Substitutions in a Nanobody Directed at Azurin

A binding site made largely of loops poses a chemical problem: a partner must cover exposed nonpolar side chains while satisfying the backbone groups from which it displaces water. The bacterial copper protein azurin presents such a site, with methionines and leucines set among histidines and polar backbone. Every structure here is computed, and every statement about binding is inferred from those structures rather than measured.

The target sequence is: MQYDNNELTAPATCKEITVTLHHTGKLAKEAMGHNWVLVNTPDVAAVANAGMAAGLASNYVAAGDKRVLAATKVVGGGESTSVTFSTAALKKGGSYAYLCTFPGHYALMHGTFKFE

The starting nanobody is: QVQLVESGGGSVQAGGSLRLSCAASGRTISTAVLAWFRQAPGKERENVAVIHWDGSYTYYAESVKGRFTISRDNAKNTVYLQMNSLKPEDTAVYYCAAIELRGKGGDIVDEEFYWGQGTQVTVSS

Folding the sequences together gives this model.
Amino acid sequence: MQYDNNELTAPATCKEITVTLHHTGKLAKEAMGHNWVLVNTPDVAAVANAGMAAGLASNYVAAGDKRVLAATKVVGGGESTSVTFSTAALKKGGSYAYLCTFPGHYALMHGTFKFE
Amino acid sequence: QVQLVESGGGSVQAGGSLRLSCAASGRTISTAVLAWFRQAPGKERENVAVIHWDGSYTYYAESVKGRFTISRDNAKNTVYLQMNSLKPEDTAVYYCAAIELRGKGGDIVDEEFYWGQGTQVTVSS
């Protein structure tokens, strides 16, 4: 088993970041979907819960949720998705997290995003 | 390594019920997503039901919704499929699967599937 390090780092000199999520499984997005959502660290649980209530049609992200800094759509197994976002709202050394907002997933599918 | 062994299959008349069990060994499955698939002769294997690691999310194929219930007992390292109101079109080999996440750095989500050997369910008119 490879040791997992749930941490992403982007240089603070970047003006724009692209994140690509690769889902290598076999289940449809309705059964086992994944996305990549960037938030300030204190907001993880609230964004996940609001996303669960918003449903799959909203890619498990509540419409207009201002706590969401960036989000991909939800993809199913064998699919990939990307988001490109500006770093203008990010602060060097700030406290950021990424997560999957598919119901229940954030408990195991989250990590630290470092902007250094 | 995880090994999965299904049991509880058999023959039943239409309208009857069966309960499938899938016992895992070699490693706990408490953080795995668990699923049942089925494959009828000449058809592709299809997902029937999914239950996520704490039971907070379940999914059912439309063809079984309201008739089948997936459940898990993490203390017994076991997943179940209760099948009620069975129909001849439910006849298939039923497979248990355990799905573990192997994500790295958050931008790759690898899912590793472990499969049981299957148990036959036959529903006669």

Numbering runs sequentially along each chain, not by an antibody scheme. Substitutions are always in the binder, and azurin residues are marked as the target's. Each candidate is made from, and compared with, the template, meaning the best design so far.

The first candidate carries F113Y in CDR3, where the phenylalanine lies against target G25, K26 and L27. The substitution is predicted to improve binding, and the candidate becomes the template. The tyrosine still rests on target K26 and adds a hydrogen bond to its backbone, which probably explains the gain.

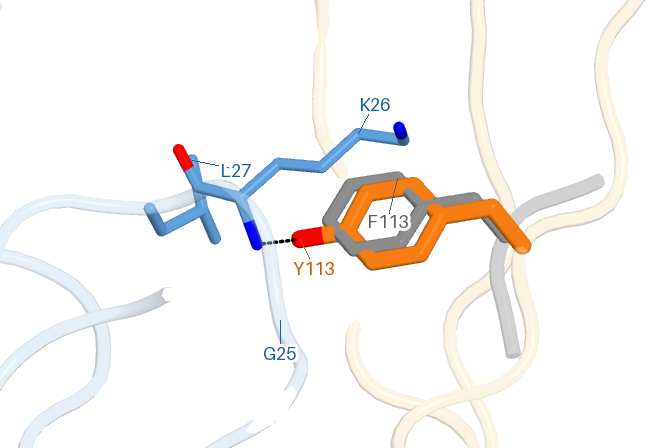
F113Y beside target G25, K26 and L27, with the old side chain gray, the new one orange and the target's residues blue. The close-ups each come from a single predicted structure, whose polar contacts are dashed; only those that persist from model to model count as bonds in the text.

Y113Q replaces that tyrosine, with its packing and hydrogen bond at target K26, by a flexible amide. This is expected to hurt. Glutamine still touches target K26 but makes no hydrogen bond, and binder E111 loses contact with target H23. Polarity alone seems a poor replacement for a hydroxyl held on a rigid ring.

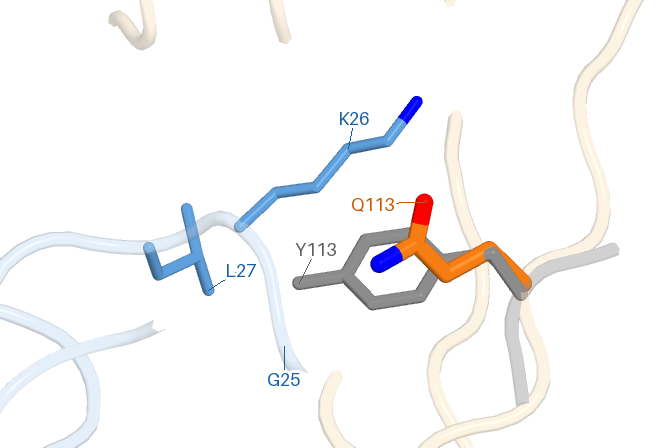
Y113Q beside target G25, K26 and L27.

T31F in CDR1 is paired with I99L in CDR3. The threonine only grazes target M1 and L108, and the isoleucine target L27 and M32. The pair is predicted to diminish binding. Binder F31 remains marginal, while binder L99 settles against target L27 and M32, so the contacts do not explain the loss.

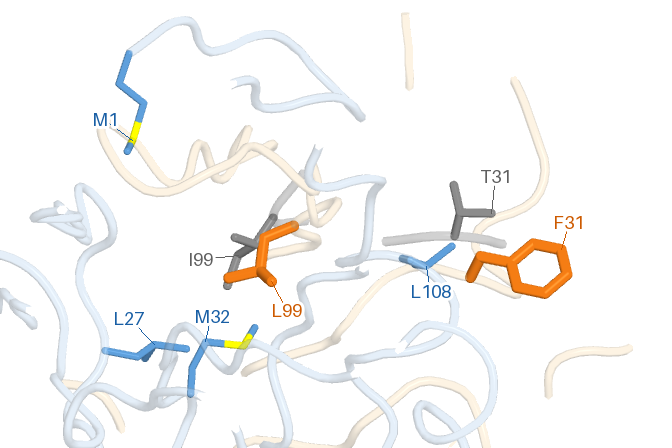
T31F and I99L with target M1, L27, M32 and L108.

The next candidate combines W53H in CDR2 with L101V and E111M in CDR3. The tryptophan covers target M1, H105 and L108, the leucine meets target M1 and M109, and the glutamate lies on target H23, G25 and M32 while hydrogen bonding to target H34. Binding is predicted to be far weaker. Binder H53 now meets target N5, binder V101 target Y3, and binder M111 target L21, H34 and M109. Reduced nonpolar cover and the lost bond to H34 may both contribute.

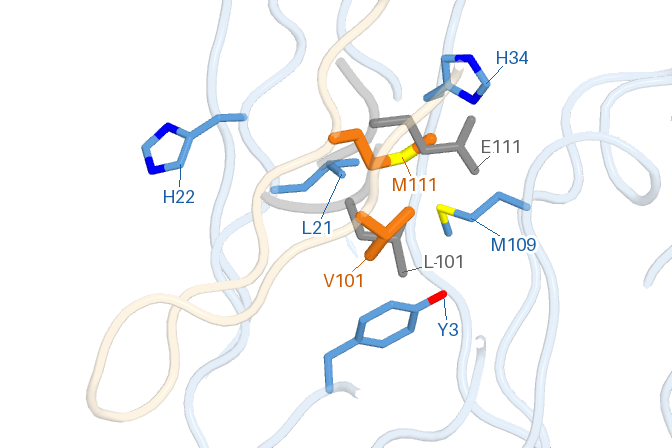
E111M and L101V with target Y3, L21, H22, H34 and M109, the old binder laid onto the new pose.

G103S, K104S and D107N all fall in CDR3. The glycine and aspartate make backbone hydrogen bonds with target D4 and H22 respectively, and the lysine brushes target D4. Together they are predicted to be neutral, and the template stands. The serines contribute little contact, while the asparagine keeps the H22 bond and reaches the backbone of target T20, so gains and losses may cancel.

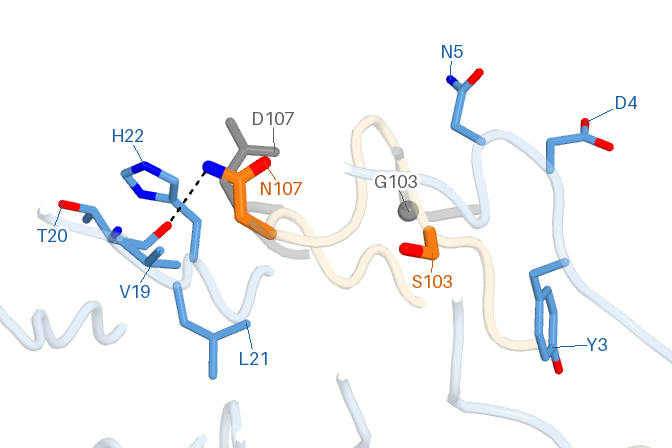
D107N and G103S near target D4, T20 and H22.

Y113V puts a short, branched side chain in place of the tyrosine bonded to target K26. The candidate is predicted to bind more weakly. Valine makes no lasting contact with azurin, apparently lacking both the reach and the hydroxyl.

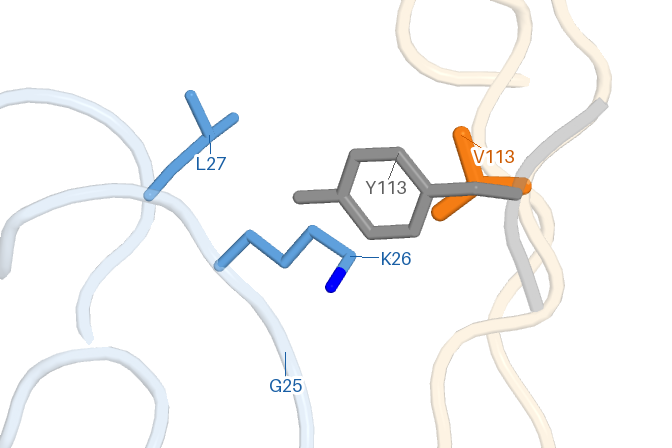
Y113V beside target G25, K26 and L27.

T31P, G105L and V109S alter CDR1 and CDR3. The threonine skims target M1 and L108, and the glycine target Y3, D4, L8 and Y98. The valine contacts target Y3, H34 and M109, with backbone bonds to target H22 and T24. The set is predicted to be deleterious. Proline meets target L108 and leucine target Y98 and M109, but serine keeps only the backbone bonds. Hydrogen bonds from binder H52 to target A31 and binder D110 to target T24 also disappear, perhaps outweighing the new packing.

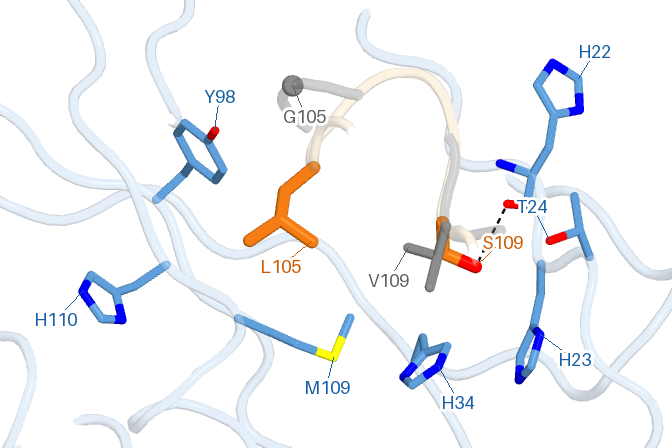
V109S and G105L near target H22, T24, H34, Y98 and M109.

Y57Q in CDR2 accompanies V109I and D110N. The tyrosine lies on target F102 and P103 and bonds to the backbone of target E30, the valine sits as just described, and the aspartate bonds to target T24. These are predicted to impair binding. Isoleucine and asparagine preserve most of their predecessors' contacts, whereas glutamine retains only target P103. Loss of the ring is a plausible cause, though it is not isolated.

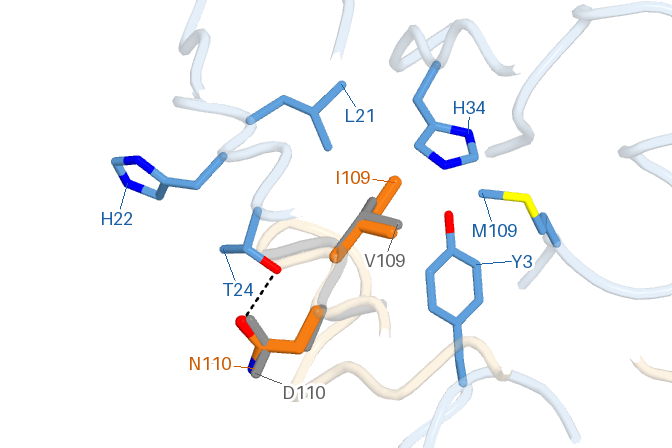
V109I and D110N near target L21, H22, T24, H34 and M109.

H52E in CDR2 comes with K104R and V109G. The histidine contacts target F102 and hydrogen bonds to target H105 and the A31 backbone, the lysine grazes target D4, and the valine rests on target Y3, H34 and M109. The combination is predicted to boost binding and becomes the template. Glutamate keeps the H105 bond, arginine has no stable partner, and glycine holds target T24 through its backbone, although the bonds to target H22 are lost. Binder W53 gains a bond to the backbone of target G104, and binder I99 and L101 gain packing on target M32 and H105 respectively. The loops may be settling differently, but no single substitution can be credited.

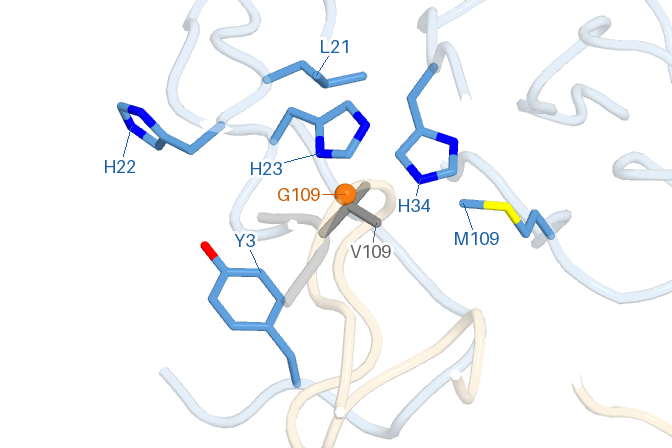
V109G near target H22, H34 and M109.

E52H, G109V and Y113F restore starting residues where glutamate bonds to target H105, glycine to target T24 and tyrosine to target K26. The reversal is expected to hurt. Histidine and valine recover much of their earlier contact, but the K26 bond goes, as does that between binder W53 and target G104. Since R104 stays, it seems insufficient to account for the preceding gain.

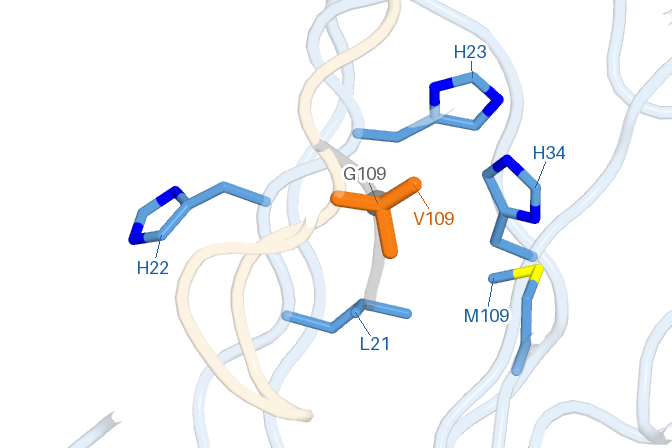
G109V near target L21, H22, H34 and M109.

G103R and I108L change a glycine with no stable contact and an isoleucine nestled among target L21, Y98, L99, C100 and M109. No appreciable change in binding is predicted, and the template is retained. Leucine occupies much the same pocket. Arginine bonds to target Y98 and the H110 backbone, but binder R102 loses its own H110 bond, suggesting an exchange with no net gain.

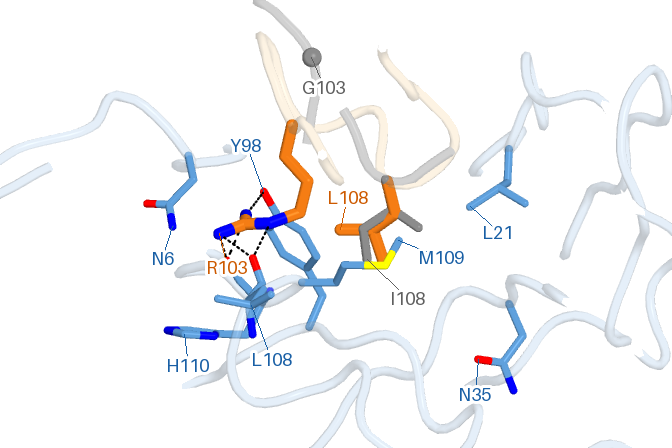
I108L and G103R near target N6, L21, Y98, M109 and H110.

V50F enlarges a CDR2 residue that touches target L27, while R104H replaces an arginine without a steady partner. The pair is predicted to be strongly deleterious. No reliable pose emerges, so crowding of target L27 by the ring is only a conjecture.

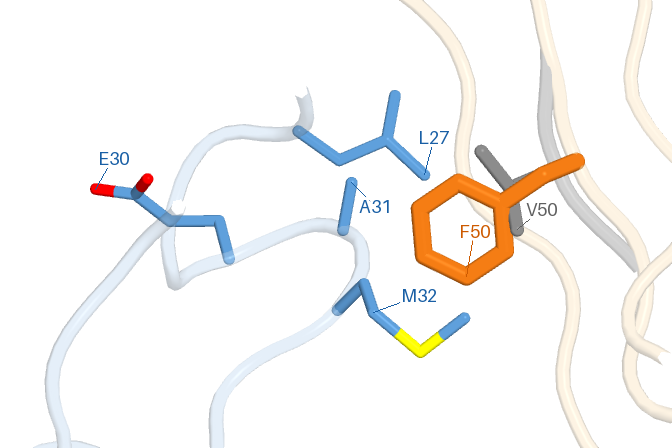
V50F laid onto the earlier design's pose, with target L27, E30, A31 and M32.

G103P and Y113V replace that same unengaged glycine and the tyrosine lying on target G25 and K26. They are predicted to diminish binding greatly. Proline touches target Y3, valine again finds no partner, and binder W115 loses target K26. This echoes the earlier valine result, and proline may also constrain the loop.

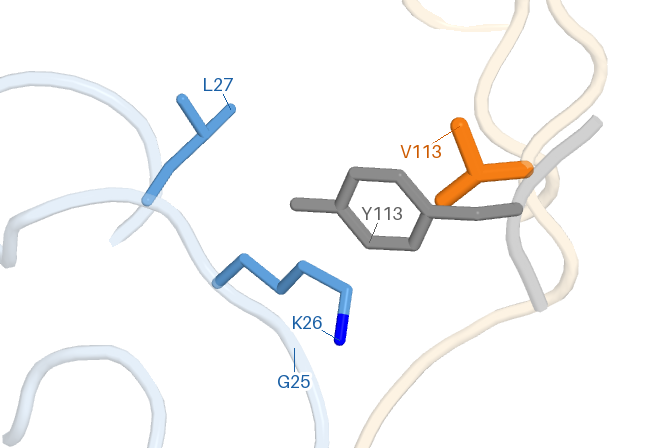
Y113V beside target G25, K26 and L27.

I99T, R102W and G109S alter an isoleucine on target M32, an arginine bonded to target N6, Y98 and H110, and the glycine bonded to target T24. This candidate is predicted to bind much more weakly. Threonine and tryptophan make only glancing contacts. Serine engages target T24, but binder E111 loses its bond there and binder I108 slips from target Y98 and L99, suggesting a displaced CDR3.

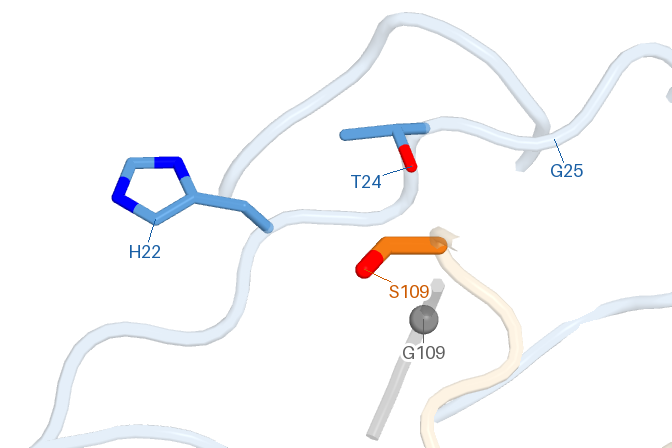
G109S with target H22, T24 and G25, the old binder laid onto the new pose.

R102S and I108L change the arginine bonded to target N6, Y98 and H110 and the isoleucine in the pocket by target Y98 and M109. The pair is expected to help and is adopted as the template. Serine makes little contact, while leucine exchanges target L21 for W36. The backbones of binder G103 and G105 gain bonds to target Y98 and N5 respectively. A smaller residue at 102 may let the loop approach azurin, although neither substitution is tested alone.

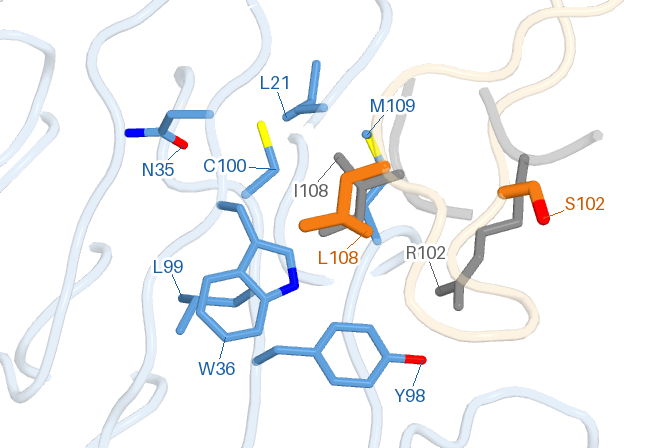
I108L and R102S near target L21, W36, Y98, L99, C100 and M109.

Y57F removes the hydroxyl from the ring that covers target F102 and P103 and bonds to target E30. It is predicted to be neutral and is not carried forward. The packing survives without the hydrogen bond, implying that the ring matters more than the hydroxyl here.

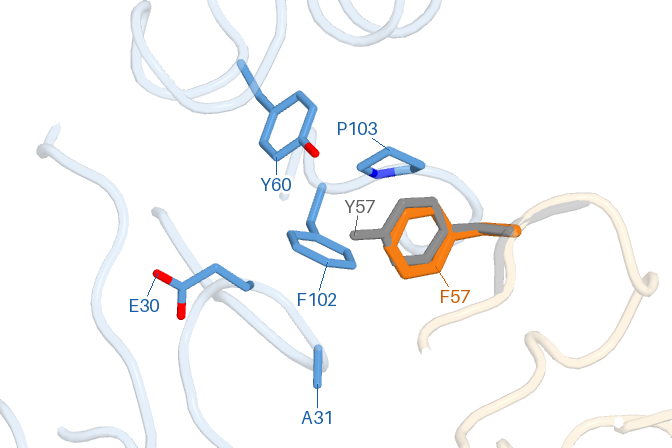
Y57F near target E30, F102 and P103.

Y59L, E111Y and Y113N replace a CDR2 tyrosine on target E30 and A31, the glutamate bonded to target H34, and the tyrosine on target G25 and K26. They are predicted to impair binding severely. The complex has no dependable pose, so the loss cannot be apportioned among them.

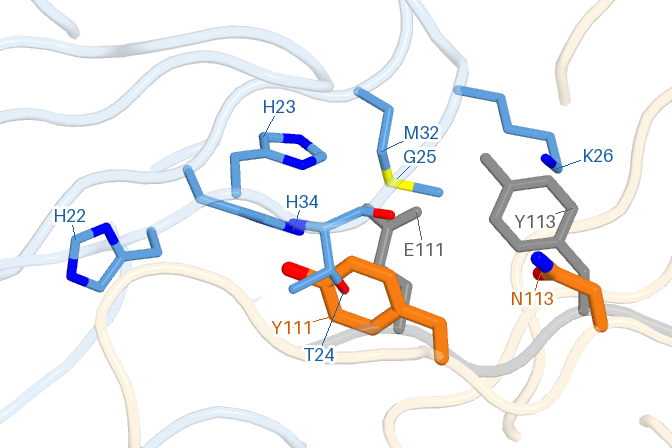
E111Y and Y113N laid onto the earlier design's pose, near target H23, K26 and H34.

The best design overall carries H52E, R102S, K104R, I108L, V109G and F113Y. Its interface is modelled with confidence, and it is predicted to bind far more tightly than the starting nanobody.

Its sequence is: QVQLVESGGGSVQAGGSLRLSCAASGRTISTAVLAWFRQAPGKERENVAVIEWDGSYTYYAESVKGRFTISRDNAKNTVYLQMNSLKPEDTAVYYCAAIELSGRGGDLGDEEYYWGQGTQVTVSS

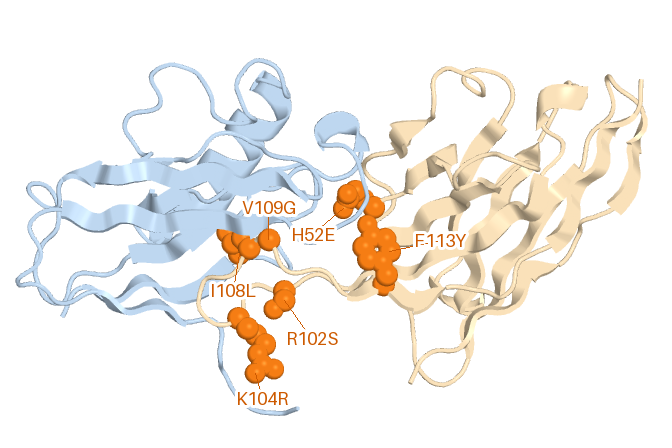
The final complex, with the target pale blue, the binder pale orange and side chains that differ from the start as orange spheres.

The predictions favor nonpolar cover bordered by well-placed hydrogen bonds. Single substitutions give the firmest guidance: binder position 113 prefers tyrosine against target K26, while at position 57 either tyrosine or phenylalanine serves over target F102 and P103. Elsewhere in the favored model, binder F37, N47 and V50 surround target L27, aliphatic binder residues 33, 99 and 101 cover target M32, and binder L108 fits beside target W36, Y98 and M109. Binder W53 lies on target A107 and L108, and glutamates at binder positions 52 and 111 bond to target H105 and H34. Small residues at binder positions 102 and 109 accompany a CDR3 whose backbone engages target N5, T24 and Y98.

The predictions disfavor giving up the ring at binder position 113. Less certainly, because the substitutions come in groups, they also argue against bulk at 50, proline at 103, tryptophan at 102, serine at 109, and replacement of binder W53 or E111.